The target is chorismate dehydratase from Planctomycetota.

Target sequence: MRIGAVSYLNTKPLIEGLAERRSDIDLIVDLPSRLADRLARGELDVALIPSIEFFQNPSYQIISDACIGCRGPVMSVKVLFRRPPAEVKTLALDEGSRTSAALSRILLAERFDVRPRLEPLPIGSGAADTKADAVLLIGDRAMHPVGETFVEEWDLGDVWCRWSELSFVFAMWVARPGVDLTGVDTLLSEARDRGVAKLEEIAHREYERKGITYETCLTYLRDNLYFYLGKRELAGLNLYYQHAAAMGLAPQGLVLPQEPLISRR

Starting minibinder: MSFNEKVYRMLRLIRRRRRLSPEERRELEELKEEIRRRGRETGGRSYVDFLEDNPEEADAEARRYERSGGRIRFFRL

Predicted starting complex, target first:
């Protein structure tokens, strides 16, 4: 079984001990866009795929109740405003997350009826590298202090979850049609359970490399992220899909699953 | 009680919804109103509305909270 994942801090709890426990598992680590490509070419059987990428290929099946999501602030996805949100004319978008880029556009459109001109913010660039009215930052850059004073900051997990009262799902496990998924849902859910049981250990291993404190790393993993794909998460995913499709960011007419695919028990 | 503890109490009452005493029914409605009052800024649906459409989900949500000793939250504020 060839399983693709990213090597991000937020993914560590999902894959803890996964490769070491099974000789029949080939864990392949790659960038999110490359995982999607490999899955489409049949080079992977299962992959952790960002939500916006899943919408591009609805023939994939969501498997396991393990995911990367949030039920409030997420810390790692922020929009920094130089102008009040209703007055934003330009938005610089961190190229590291198409899912977060789409979310920022949806929230501006739905809450303020604002559709700014878009500018790329290359990976490795920060707020100081653009003059845009608003700047989306993801990952480590969103989690570090910025020296500039902004008129407003959004944590996109917080804004989405307060607005919708549903969850936000950033990524989930998906499989190609026709793959034998016997026991795969259990495998992935148990890996998540092992990882969630070891968040202090994971944070201790990872915080220094990420340039954040141990406390910040542990808070992020334990309190800000939510690793369970239930009906509330799937309802949030469907609401996100509907808005993305309405803005032309996803194909129209998809019917999303109301439950993850779970092998027979 | 914290907000998440109030949500947990509401979920336990929804789990037993067919067998509530009159006092428990009043408590459930009071909790629903309190949780709804957190409000939304736009036309989104409340968590209470989601649970009314999916009452069986109350058991799954409550079990996750219980198994984690309260660390898995319904809302992160």

Every structure described here, and every gain, loss or tie in binding, is a computational estimate rather than a measurement.

Predicted binding deteriorates sharply after the binder mutation E61I. In the starting design, Glu61 sits on the fourth helix and forms a salt bridge with the target's Arg71, though it also lies near the target's negatively charged Glu233. With isoleucine there, the binder cannot be placed reliably on the target. Losing the salt bridge probably costs more than easing the repulsion gives back. The starting design remains the template, the best design so far and the one on which the next mutant is built.

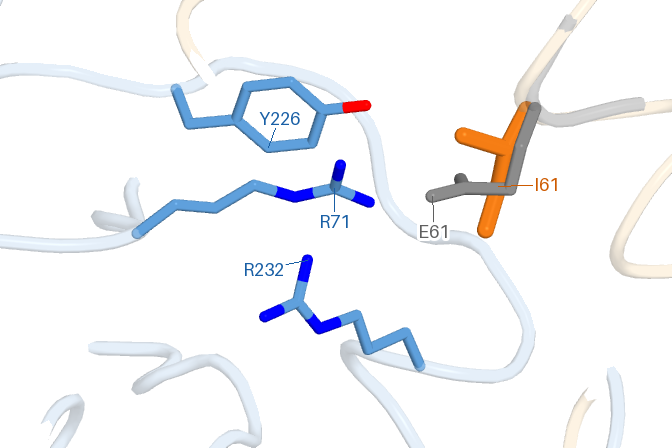
The E61I site, with the old side chain in gray, the new one in orange and the target's Arg71, Tyr226 and Arg232 in blue. Only one of the repeated predictions is pictured each time, with dashes for its possible hydrogen bonds; some don't hold up in repeat predictions, and the text doesn't count them.

If R73W is introduced, the computed verdict is a large impairment. The binder's Arg73 lies in a loop and hydrogen bonds through its backbone to the target's Arg71, while the mutant finds no convincing way to dock. A backbone bond could in principle survive a change of side chain, so this contact alone doesn't explain the loss. The template keeps its arginine.

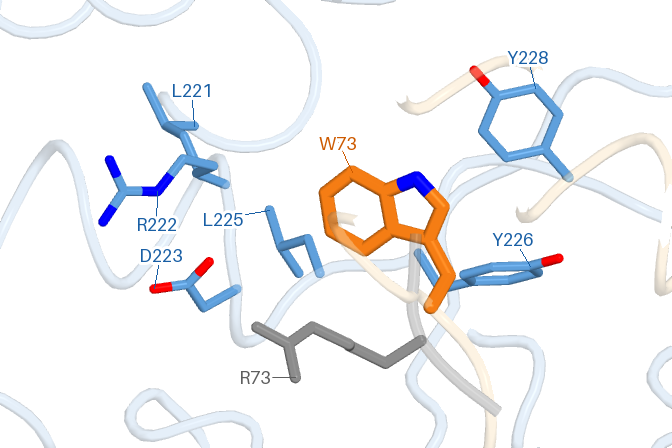
R73W beside the target's Arg222, Asp223, Tyr226 and Tyr228.

Let's talk about F50D and I72L, made together. They badly hurt predicted binding. Phe50, on the binder's third helix, rests against the target's Leu166, Lys231, Arg232 and Ala235, and the binder's loop residue Ile72 leans on the target's Tyr226 and Tyr228. The double mutant yields no trustworthy complex and is dropped. Putting a small, charged aspartate where a greasy ring used to fit is a plausible cause, but the effects of the two mutations can't be separated.

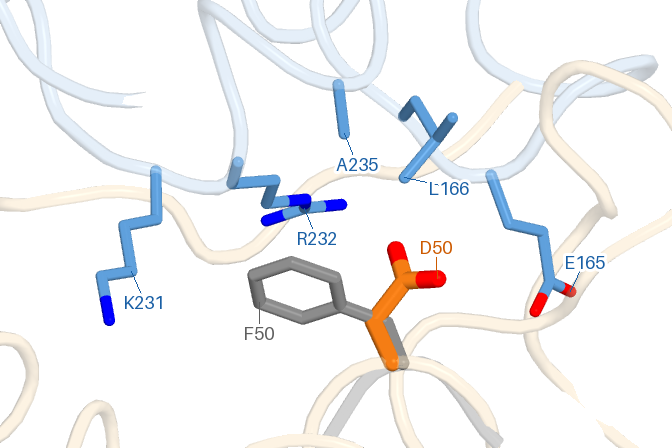
F50D among the target's Leu166, Lys231, Arg232 and Ala235.

Modelled binding improves greatly after S46Y. Ser46, on the binder's third helix, only grazes the target's Glu165, whereas the much larger tyrosine settles against it. The binder also shifts as a whole. Its Arg73 gains a salt bridge to the target's Asp223 while approaching the like-charged Arg222, and the backbone of its Phe74 now bonds to the target's Arg71. Binder Arg38 moves clear of the target's Arg162, removing a likely repulsion.

In exchange, binder Tyr47 loses its backbone bond to the target's Glu165, and binder Phe50 loses touch with the target's Ala235. The benefit may therefore come from the new seating as much as from the ring itself. This mutant becomes the template.

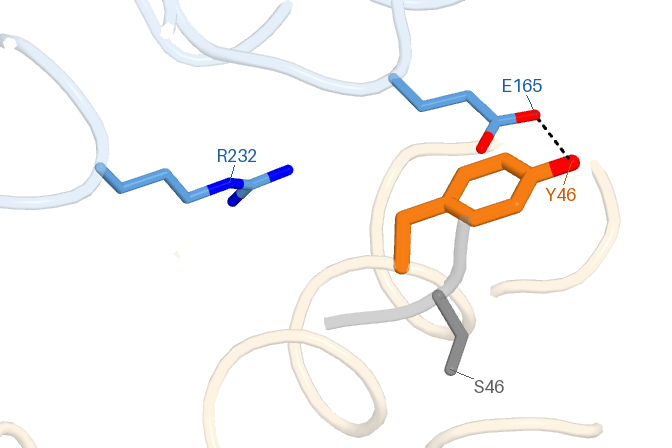
S46Y with the target's Glu165 and Arg232.

With F74R introduced, the prediction is much weaker binding. The binder's loop residue Phe74 offers a backbone hydrogen bond to the target's Arg71, and the arginine version has no dependable placement. A new positive charge so near a target arginine may be repelled, or the loop may need the ring to hold its shape. Phe74 stays.

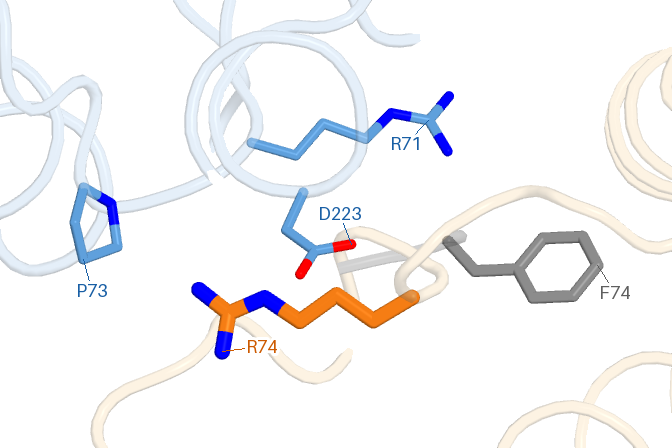
F74R near the target's Arg71, Pro73 and Asp223.

Consider R63Y, which does heavy damage to predicted binding. Arg63, on the binder's fourth helix, lies against the target's Arg265 despite their matching charges. Tyrosine would remove that repulsion, yet no clear bound arrangement emerges for the mutant. The contacts don't account for this result, and the template is unchanged.

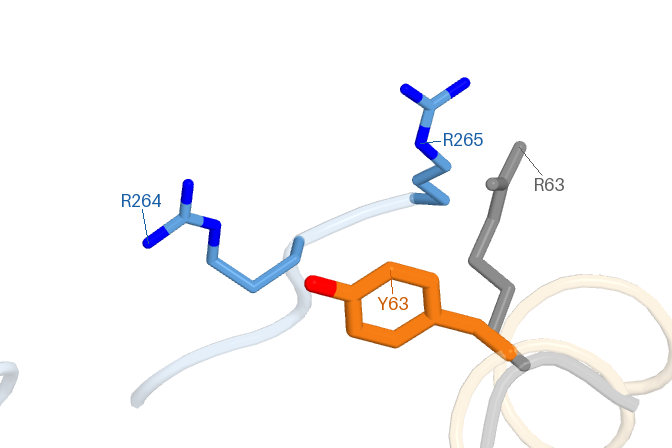
R63Y next to the target's Arg264 and Arg265.

Computed binding remains comparable after R76T. In the template, this loop arginine near the binder's C-terminus touches the target's Pro73 and Asp223 and hydrogen bonds to its Asn224. Threonine keeps the proline contact and bonds to the backbone of the target's Asp223 instead. One polar contact seems to stand in for another, and with no clear gain the mutation is not carried forward.

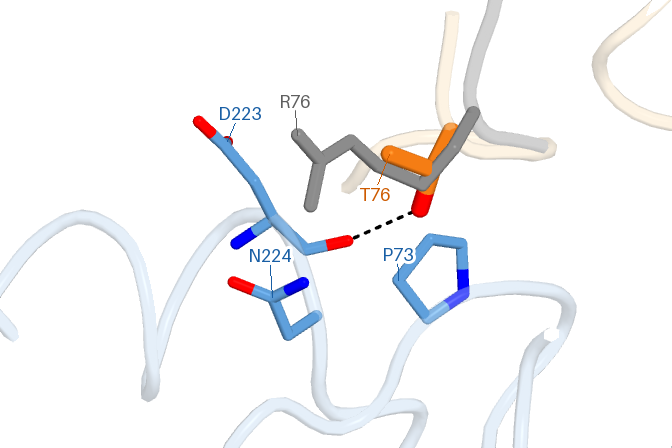
R76T with the target's Pro73, Asp223 and Asn224.

If N54W is made, binding is expected to suffer severely. Asn54, in the loop between the binder's third and fourth helices, nestles against the target's Lys231 and hydrogen bonds to it. The mutant's position on the target is uncertain. Tryptophan is far bulkier and has no side-chain oxygen to accept a bond from lysine, and either difference could be responsible. Asn54 is retained.

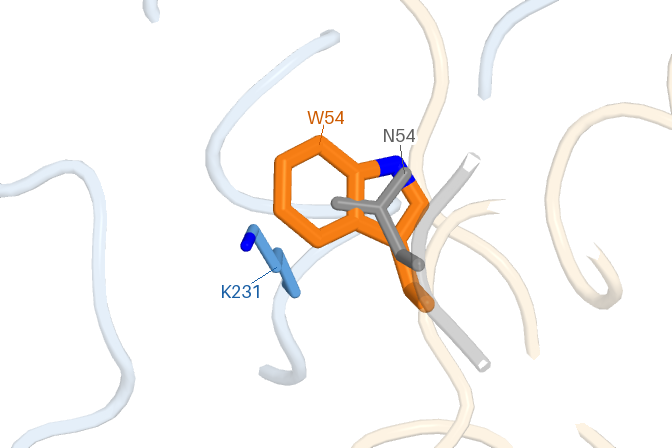
N54W beside the target's Lys231.

Now take Y47F. It helps predicted binding. Tyr47, on the binder's third helix, presses against the target's Arg232, while phenylalanine, the same ring without the hydroxyl, only brushes that residue and the target's Arg71. The new contacts appear elsewhere: binder Glu61 and Arg64 both form hydrogen bonds to the target's Tyr226, and Glu61 no longer sits close to the target's Glu233. Removing the hydroxyl may let these polar side chains settle more favorably. Y47F joins S46Y in the template.

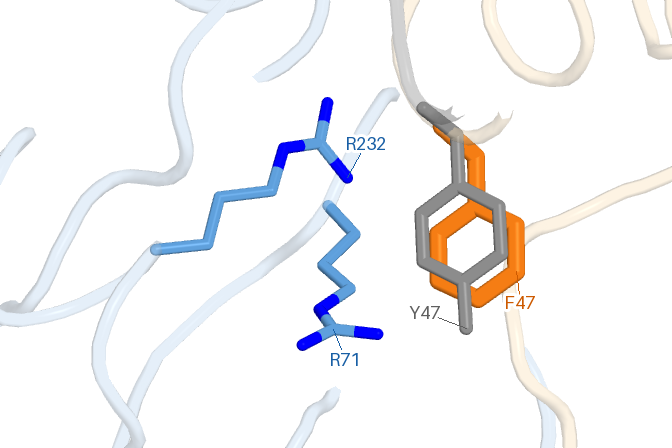
Y47F with the target's Arg71 and Arg232.

Modelled binding falls steeply after F50Y. The binder's Phe50 contacts the target's Leu166, Lys231 and Arg232, but tyrosine holds on to Arg232 alone. The backbone bond from binder Phe74 to the target's Arg71 disappears too. A patch formed by leucine and the hydrocarbon stems of lysine and arginine probably has little to offer a hydroxyl at the tip of the ring. The mutant is set aside.

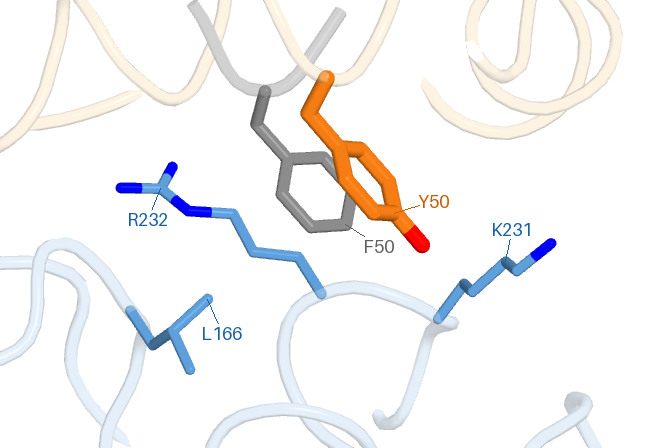
F50Y among the target's Leu166, Lys231 and Arg232.

If E61Y is introduced, the predicted result is a major impairment. The binder's Glu61 now has both its salt bridge to the target's Arg71 and a hydrogen bond to the target's Tyr226, and replacing it leaves no credible docked structure. Tyrosine can hydrogen bond but, like isoleucine earlier, carries no charge. Together the two mutants suggest that the carboxylate is what matters here, and the template keeps it.

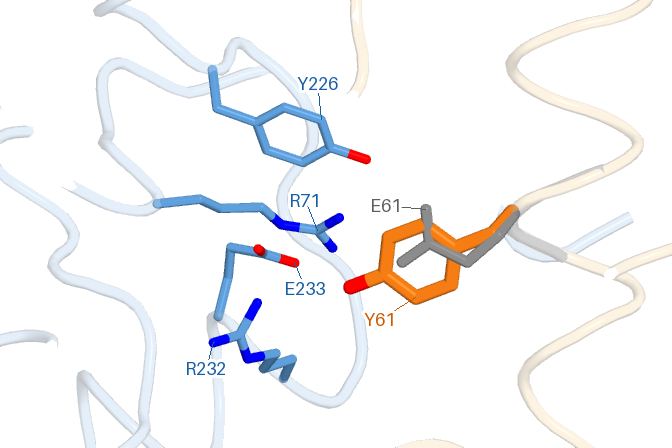
E61Y near the target's Arg71, Tyr226, Arg232 and Glu233.

Let's turn to E57L, which greatly weakens computed binding. Glu57, on the binder's fourth helix, lies along the target's Lys231 and near its Glu259. Leucine would avoid the pairing of negative charges, but the mutant has no well-defined binding mode. Perhaps an acidic side chain beside the lysine is worth more than that repulsion costs. Glu57 stays in place.

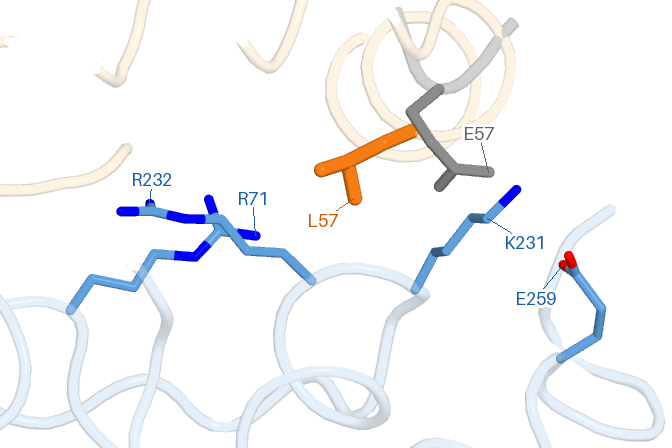
E57L with the target's Arg71, Lys231, Arg232 and Glu259.

Predicted binding deteriorates markedly after the combination of Y46R and F75M. The binder's Tyr46 rests on the target's Arg162 and Glu165, while its loop residue Phe75 makes only glancing contact with the target's Arg71. With both changed, the complex can't be modelled with confidence. Arginine at position 46 would give up the ring and bring a positive charge toward the target's Arg162, though F75M may share the blame. Neither is kept.

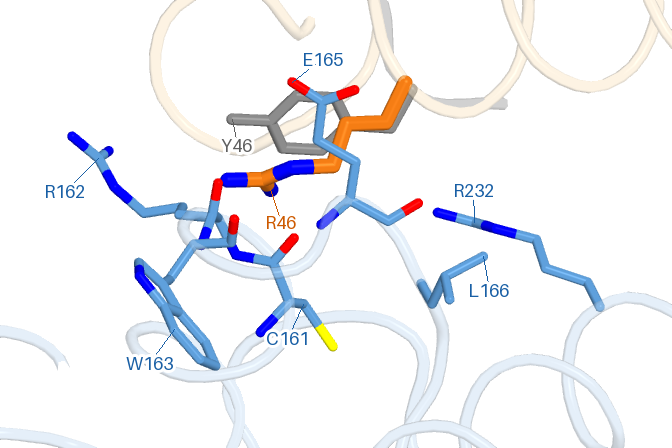
Y46R near the target's Arg162, Trp163, Glu165 and Leu166.

If F50W and R63M are introduced together, the computed verdict is improvement. The binder's Trp50 preserves the contacts of phenylalanine with the target's Leu166, Lys231 and Arg232, and reaches Ala235 as well. Binder Met63 still lies against the target's Arg265, now without a competing positive charge. A broader, mostly nonpolar ring may fill the first site better, and flexible methionine may fit the second where rigid tyrosine did not. Neither mutation is tested alone, so the credit belongs to the pair, and both are carried forward.

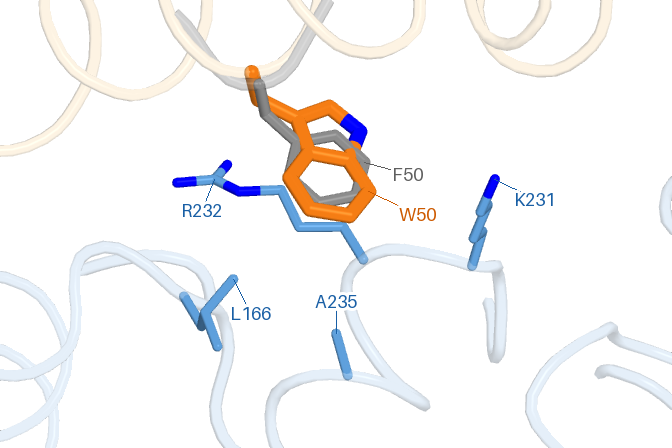
F50W among the target's Leu166, Lys231, Arg232 and Ala235.

The best design overall combines S46Y, Y47F, F50W and R63M. It is predicted to bind far better than the starting design, and its interface is modelled with confidence.

Its sequence: MSFNEKVYRMLRLIRRRRRLSPEERRELEELKEEIRRRGRETGGRYFVDWLEDNPEEADAEAMRYERSGGRIRFFRL

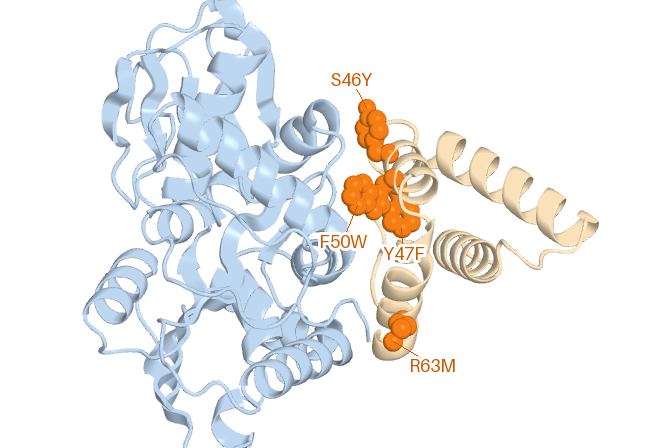
The whole final complex, with the target in pale blue, the binder in pale orange and the side chains from S46Y, Y47F, F50W and R63M as orange spheres.

For this target, the predictions favor aromatic side chains on the binder's third helix. Position 46 does best with tyrosine against the target's Arg162 and Glu165, and position 47 prefers phenylalanine to tyrosine. Position 50 suits a large, mostly nonpolar ring over the target's Leu166, Lys231, Arg232 and Ala235. The best version has tryptophan there, paired with methionine at position 63 against the target's Arg265.

Around those rings, the predictions favor polar partners for the target's basic residues: binder Glu61 for Arg71, and binder Asn54, Glu56 and Glu57 for Lys231, although Glu56 is never varied. In the binder's C-terminal loop they favor keeping Arg73, which pairs with the target's Asp223, and Phe74, while position 76 accepts either arginine or threonine.

The changes to avoid, by the same estimates, are hydrophobic or aromatic replacements at binder positions 54, 57, 61 and 73, tyrosine at 50 or 63, and arginine at 74. Aspartate at 50 and arginine at 46 also look risky, though each is seen only alongside another mutation.